A protein surface made largely of charged loops poses a hard chemical problem. Water already solvates it well, so a binder must replace that water with accurately placed partners while finding some nonpolar surface to cover. The site studied here, on a nuclease from Cytophagales (possibly a single domain of it), mixed acidic side chains with arginines and a tryptophan.

Target sequence: MPMVPETSLPEMIVPLLENLLYPSESDEPIYFLCISSEGQREINVQEFAELLGLKATDTIVEELPERFWSPVTTERDWYEEEEKQRTARFVELKRILEENLEGIRYFEVGEVEVGLYLIGQSEGSITGLKTMAVRT

Starting minibinder, 89 residues: GEEELRGMSREELEAEAERLLDELDALAKRVKDEGTPEALEELKRARAAAEAFRIKLQRVSKEKEGLAEVLRELKVVIKELGRFIRRHQ

Modelled complex:
């Protein structure tokens, strides 16, 4: 019988992602990402692209993780219960990832339909979030 | 629909922001006469936030740099304020 923590990282994250949309010009679902990294603890942009199967022609830009979080963890003055609950889910999501991942990095891939990847290391895996933003 | 924000020019976004400010003013007048003090305060806060973004856009227009980031933020704000206004109509 495998020995597991009381609550695994997917069990904490996946329920928070249910019906949670990342706002941009569109509203897009957010996916949990987990890729075996074979012991590599730090990857460059090229290695990131290879692990995710990205094309050599894709534009890849690394940004500070706060560029991913700031738009969704700030309450605006007009927010009501629905928006406050959404913000609280993003805040909890951020807390869980920051407590459980090492070396969190943030990558933006492409133009117009921009892939957003917030990832870090957990027990030999590259783990995090994938979503999309529309930027026209 | 909401996809109308895609491809909007800066001038179109400025006009949309101004329309939303006008709608907030109209809602505030009605709530002042017919609503609760709490509802009026929420509308005043939304109005102030929208005005702050309008001022931010004007400042960036004068300086040229950072325009793309400000427009992206404004598009999200316009979308969210539109939803807020519709909920209160």
């Amino acid at each position: 019988m495998p020995m597991v923590p009381e609550t695994s990282l997917p069990e904490m994250i996946v329920p928070l992602l249910e019906n949670l949309l990342y706002p941009s010009e569109s509203d897009e679902p957010i996916y949990f990402l987990c890729i075996s990294s074979e012991g590599q603890r730090e990857i460059n942009v090229q290695e990131f692209a290879e692990l995710l199967g990205l094309k050599a022609t894709d534009t890849i830009v690394e940004e500070l993780p706060e560029r991913f979080w700031s738009p969704v963890t700030t309450e605006r003055d007009w927010y009501e219960e629905e928006e406050k609950q959404r913000t609280a889910r993003f805040v909890e999501l951020k807390r869980i990832l920051e407590e459980n991942l090492e070396g969190i990095r943030y990558f933006e891939v492409g133009e117009v339909e921009v892939g957003l990847y917030l990832i870090g290391q957990s027990e030999g895996s590259i783990t995090g979030l994938k979503t999309m933003a529309v930027r026209t | 629909g909401e996809e109308e924000l895609r491809g909007m020019s800066r001038e179109e976004l400025e006009a949309e922001a101004e329309r939303l400010l006008d709608e907030l003013d109209a809602l505030a007048k009605r709530v002042k006469d017919e609503g609760t003090p709490e509802a009026l305060e929420e509308l005043k806060r939304a109005r102030a936030a929208a005005e702050a973004f309008r001022i931010k856009l004007q400042r960036v227009s004068k300086e040229k740099e950072g325009l793309a980031e400000v427009l992206r933020e404004l598009k999200v704000v316009i979308k969210e304020l539109g939803r807020f206004i519709r909920r209160h109509q």

Nothing was measured: all structures were predicted, and every outcome was inferred from them.

The starting binder engaged mainly through helix 4. Its Lys75, Val76, Lys79 and Arg83 faced the target loop from Ser24 to Asp27. Its Glu80 paired with target Arg76 and Arg86, its Leu81 and Phe84 lay against target Trp78, and its Arg87 reached the target's Glu80 and Glu83.

## Candidate 1: position 27

Leu27→Ala scored below the starting design. This leucine in binder helix 2 had no steady contact with the target, yet the variant could not be placed confidently. The contacts did not explain the loss, and the change was set aside.

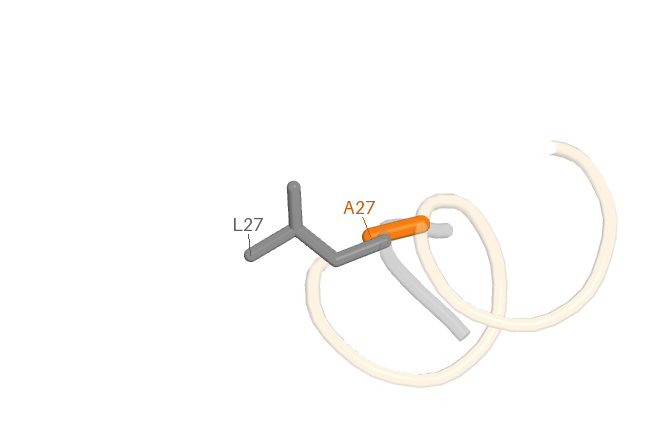
Leu27→Ala overlaid on the earlier pose, with the old side chain gray and the new one orange; target residues, otherwise blue, were too distant to draw. In every panel, a dashed line is a polar contact in that particular model; the description keeps to bonds found in a majority of the models.

## Candidate 2: along helix 4

Glu73→Thr/Lys75→Glu/Phe84→Tyr/Arg87→Glu was predicted to impair binding severely, and no reliable pose emerged. Binder Lys75 had paired with target Glu25, and binder Arg87 with target Glu80 and Glu83. Reversing both charges plausibly turned attraction into repulsion, although the other changes may have contributed.

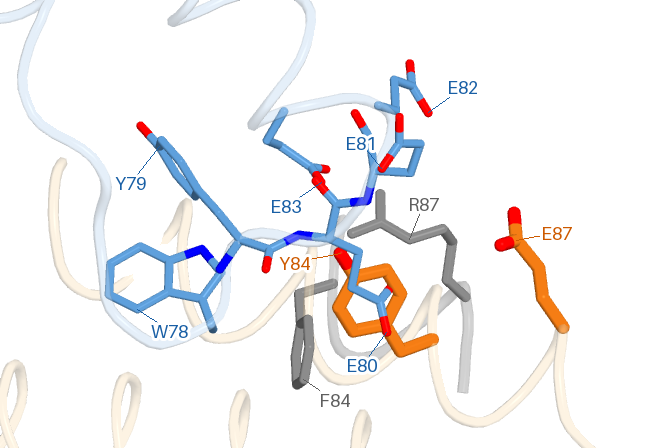
Arg87→Glu and Phe84→Tyr overlaid on the earlier pose, beside target Trp78 through Glu83.

## Candidate 3: position 55

Ile55→Val was inferior to the start by the score. Neither side chain at this helix 3 position held a contact with the target, so the interface offered no explanation. The smaller valine might have loosened the binder's own packing.

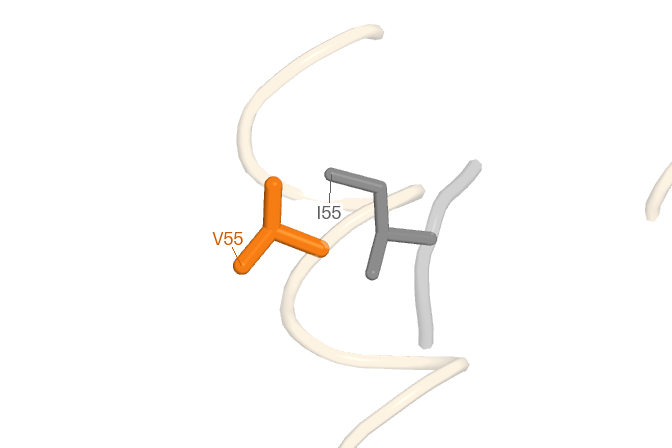
Ile55→Val, with no target residue near enough to draw.

## Candidate 4: helices 1, 3 and 4

Arg6→Gln/Arg45→Lys/Glu73→Asp/Glu80→Pro scored far below the start and left the complex uncertain. Binder Arg6 had rested on target Val134, and binder Glu80 had formed salt bridges with target Arg76 and Arg86. Proline lacks both that charge and the backbone NH that a helix uses for hydrogen bonding, making it the likeliest, though unisolated, cause.

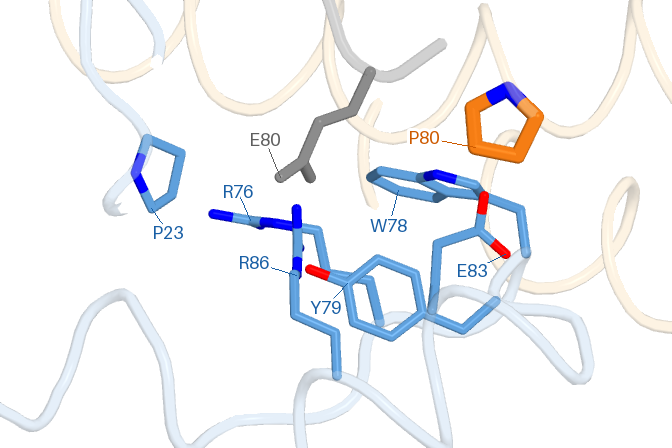
Glu80→Pro overlaid on the earlier pose, near target Arg76, Trp78 and Arg86.

## Candidate 5: positions 6, 53, 79 and 84

Arg6→Glu/Phe53→Ile/Lys79→Glu/Phe84→Tyr was predicted to be very harmful, and its placement was unreliable. Binder Lys79 had donated hydrogen bonds to the backbone of target Ser24 and Ser26 while pairing with target Asp27. A carboxylate can do neither job, which probably accounted for part of the loss.

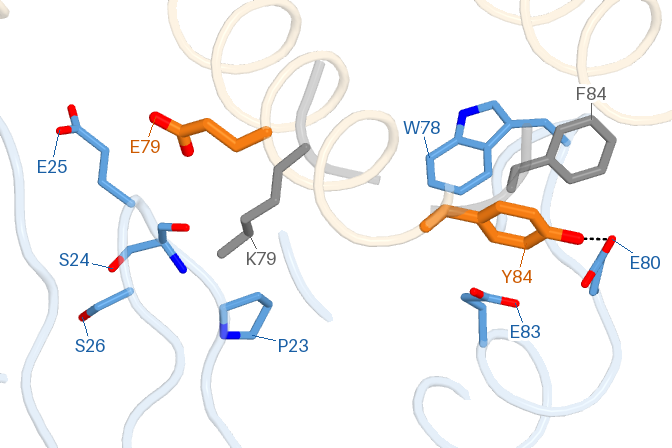
Lys79→Glu and Phe84→Tyr, with target Pro23 through Ser26, Trp78 and Glu80.

## Candidate 6: outside helix 4

Leu27→Ala/Glu51→Ala/Gln58→Asn/Glu65→Phe was far superior by the score and became the best design so far. None of the original residues, in helices 2 and 3 and a loop, had steadily touched the target, and afterwards only Asn58 grazed target Thr136. However, the pose shifted, and binder Asp25 gained a salt bridge to target Arg76 along with a hydrogen bond and packing against target Trp78.

The benefit therefore seemed indirect, and no single change could be credited. All four were carried forward, including Leu27→Ala, which had been unfavorable alone.

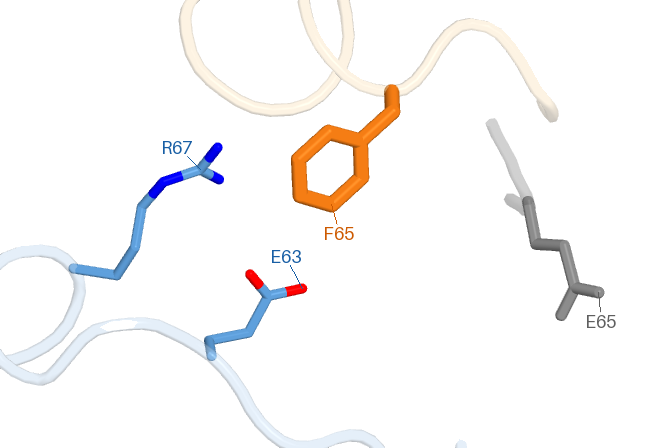
Glu65→Phe near target Glu63 and Arg67, with the old binder overlaid on the new pose.

## Candidate 7: position 76

With Val76→Ala, the binder scored far below the best design so far and lost its well-defined pose. This helix 4 valine had sat against target Ser24. Alanine was presumably too small to fill that space, suggesting that a modest packing contact supported the polar network around it.

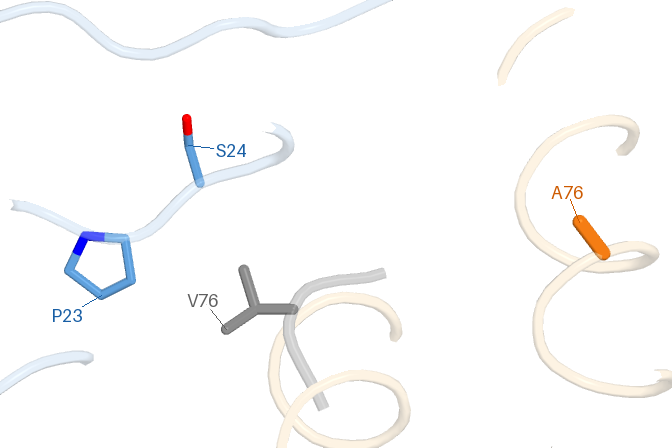
Val76→Ala overlaid on the earlier pose, beside target Pro23 and Ser24.

## Candidate 8: positions 25, 69, 72 and 84

Asp25→Asn/Glu69→Asp/Arg72→Lys/Phe84→Leu was predicted to be harmless but brought no gain, so it was not kept. Binder Asn25 lost the salt bridge to target Arg76 while preserving the hydrogen bond to Trp78. Binder Asp69 still paired with target Arg67, and Lys72 still lay against target Arg135. Binder Leu84 left target Trp78 but stayed on target Glu80. Similar side chains apparently preserved enough of the interface.

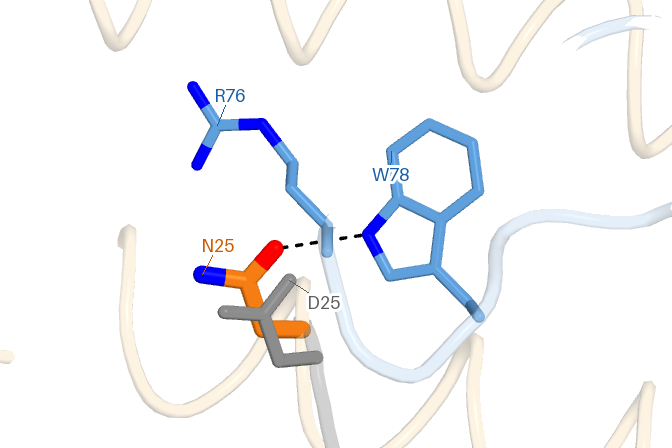
Asp25→Asn with target Arg76 and Trp78.

## Candidate 9: positions 25, 73, 79 and 84

Asp25→Ile/Glu73→Val/Lys79→Arg/Phe84→Tyr proved far inferior by the score. Both replaced acids had paired with target Arg76, and their nonpolar successors could not. Binder Arg79 kept the bridge to target Asp27 but exchanged backbone hydrogen bonds at Ser24 and Ser26 for bonding at Glu25. These losses may have outweighed the new hydrogen bond from binder Tyr84 to target Glu80.

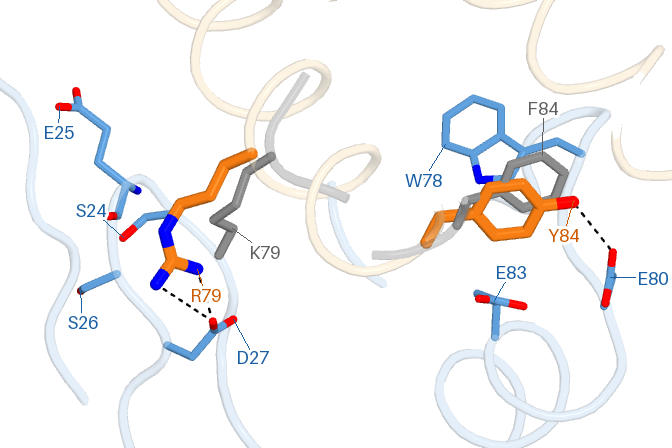
Lys79→Arg and Phe84→Tyr, with target Ser24 through Asp27, Trp78 and Glu80.

## Candidate 10: positions 25, 32, 69 and 75

Asp25→Asn/Lys32→Arg/Glu69→Arg/Lys75→Asn scored about level with the best design so far, which stayed in place. Binder positions 25, 69 and 75 lost their salt bridges to target Arg76, Arg67 and Glu25, while binder Arg32 still held the backbone of target Asp77. New bridges, from binder Arg54 to target Glu25 and binder Arg72 to target Glu108, may have compensated.

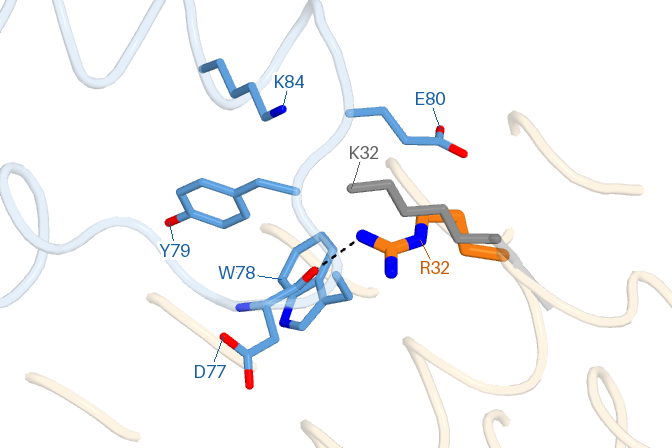
Lys32→Arg with target Asp77 through Glu80 and Lys84.

## Candidate 11: position 80

Glu80→Arg was predicted to impair binding greatly, and no dependable complex was found. This helix 4 glutamate had paired with target Arg86. The change removed that attraction and probably set one positive charge against another.

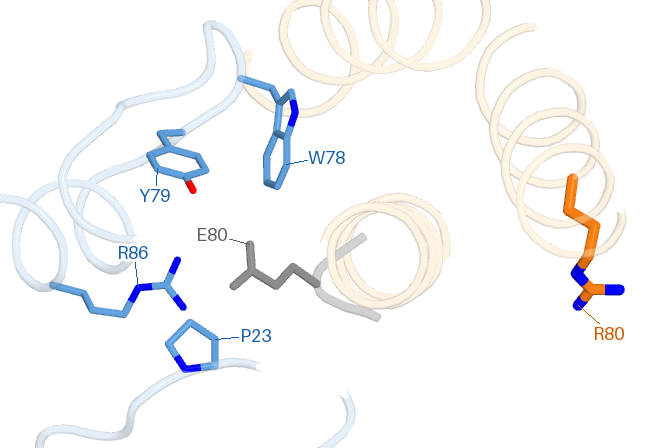
Glu80→Arg overlaid on the earlier pose, with target Pro23, Trp78, Tyr79 and Arg86.

## Candidate 12: positions 25, 29, 69 and 80

Asp25→Glu/Lys29→Arg/Glu69→Ala/Glu80→Tyr scored below the best design so far. Binder Glu25 kept the bridge to target Arg76 but lost the hydrogen bond to Trp78, and binder positions 69 and 80 no longer paired with target Arg67 and Arg86. A salt bridge from binder Arg29 to target Asp77 and a hydrogen bond from binder Tyr80 to target Asp27 apparently fell short of replacing them.

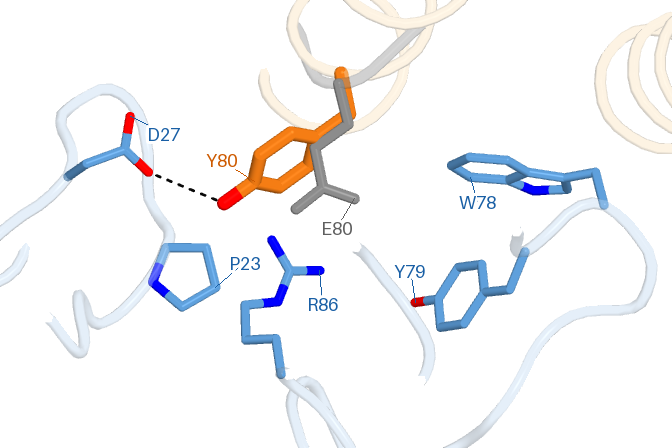
Glu80→Tyr with target Pro23, Asp27, Trp78, Tyr79 and Arg86.

## Candidate 13: position 49

Ala49→Glu was predicted to improve binding and was carried forward in the new best design so far. This helix 3 position had touched target Trp78 in the starting design, but in the shifted pose neither alanine nor glutamate made a steady contact. The contacts left the gain unexplained; an effect on the binder's own structure was one possibility.

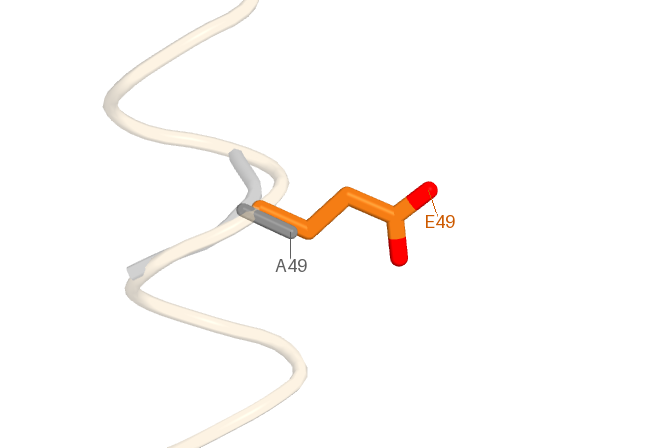
Ala49→Glu, with no target residue within drawing range.

## Candidate 14: position 73

Glu73→Lys left the score essentially unchanged and was not adopted. On helix 4, a salt bridge with target Arg76 gave way to neighboring positive charges. That bridge seemed dispensable, perhaps because binder Asp25 also served the same arginine.

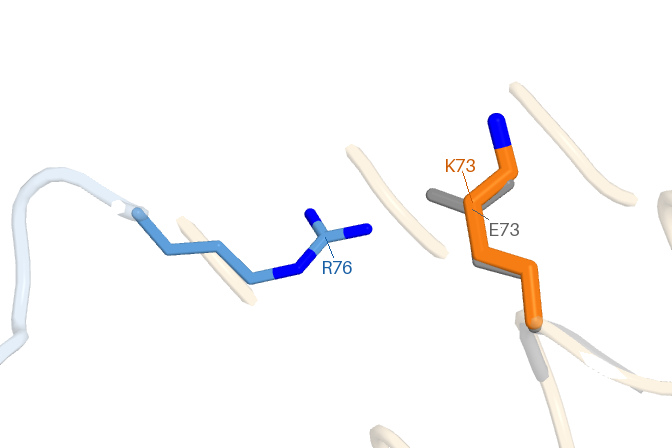
Glu73→Lys beside target Arg76.

## Candidate 15: position 83

Arg83→Lys was predicted to be harmless, though with no gain the arginine stayed. Either side chain reached from helix 4 to pair with target Asp27, suggesting that the shape of the positive group mattered little here.

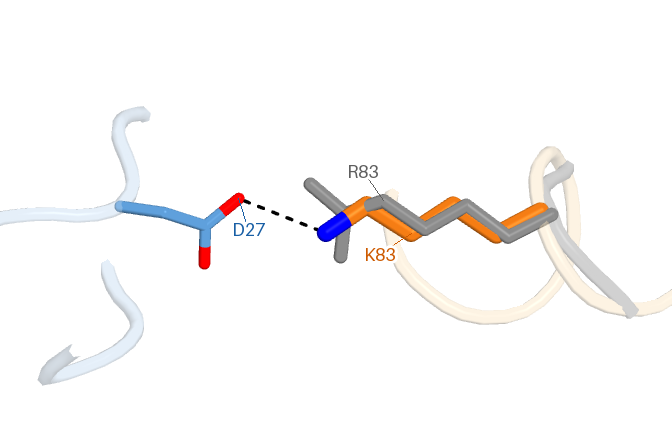
Arg83→Lys beside target Asp27.

## Candidate 16: positions 73, 75, 76 and 81

Glu73→Val/Lys75→Glu/Val76→Lys/Leu81→Arg scored far below the best design so far, with no trustworthy pose. Binder Val76 had fitted against target Pro23 and Ser24, and binder Leu81 against target Trp78. Long charged side chains probably suited neither spot, and binder Glu75 would have faced its former partner, target Glu25, with a like charge. These effects could not be separated.

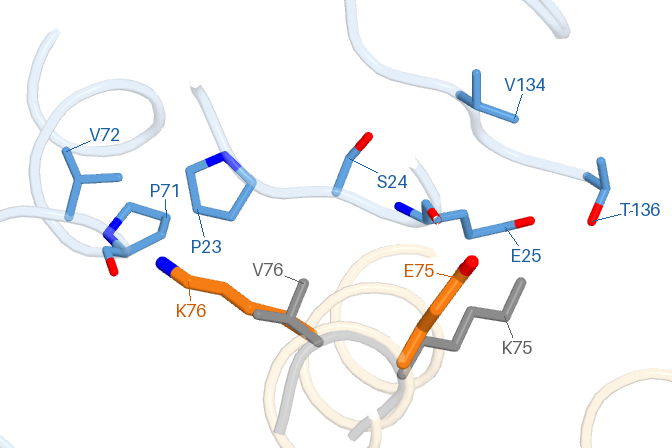
Lys75→Glu and Val76→Lys overlaid on the earlier pose, near target Pro23, Ser24, Glu25 and Thr136.

## Candidate 17: positions 25, 75, 79 and 80

Asp25→Val/Lys75→Leu/Lys79→Met/Glu80→Leu was inferior by the score. Salt bridges from these positions to target Arg76, Glu25, Asp27 and Arg86 disappeared, as did their hydrogen bonds. Binder Leu75 and Met79 lay against target Glu25, and binder Leu80 against target Trp78. This packing, even with new polar contacts elsewhere, seemed an incomplete substitute.

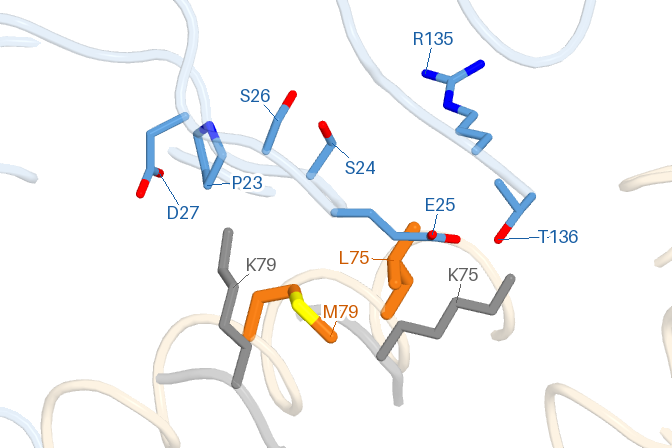
Lys79→Met and Lys75→Leu, with target Pro23 through Asp27, Arg135 and Thr136.

## The resulting design and its lessons

The best design overall was candidate 13, which scored far above the start and carried Leu27→Ala/Ala49→Glu/Glu51→Ala/Gln58→Asn/Glu65→Phe.

Final sequence: GEEELRGMSREELEAEAERLLDELDAAAKRVKDEGTPEALEELKRARAEAAAFRIKLNRVSKEKFGLAEVLRELKVVIKELGRFIRRHQ

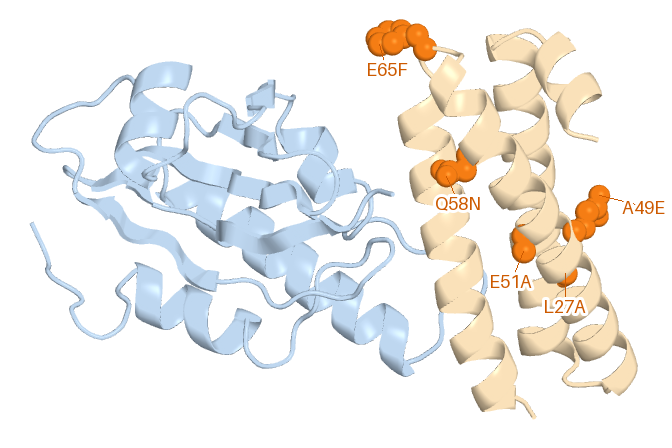
The whole final complex, with the target pale blue, the binder pale orange and side chains that differ from the start as orange spheres.

The predictions favored keeping the contact face of helix 4 intact, with gains coming from positions outside it. The clearest requirements, each isolated by a single change, were more bulk than alanine at binder position 76, where valine met target Pro23 and Ser24, and an acid rather than arginine at binder position 80, facing target Arg86. Grouped changes also pointed to binder Lys79, whose ammonium group served both the target's loop backbone and its Asp27.

Around target Trp78, the favored model placed nonpolar binder residues Ala28, Leu81 and Phe84, together with Asp25 and Lys32. Binder Lys75, Arg83 and Arg87 supplied positive charge to the target's acids. Lysine was tolerated at binder positions 73 and 83, as were, in combinations, asparagine at 25 or 75 and leucine at 84.

The predictions disfavored shrinking binder Val76 or reversing the charge of binder Glu80. With less certainty, because the changes came in groups, they also argued against acids at binder positions 75, 79 and 87, charges at 76 and 81, proline at 80, tyrosine at 84, and broadly replacing paired charges with nonpolar side chains.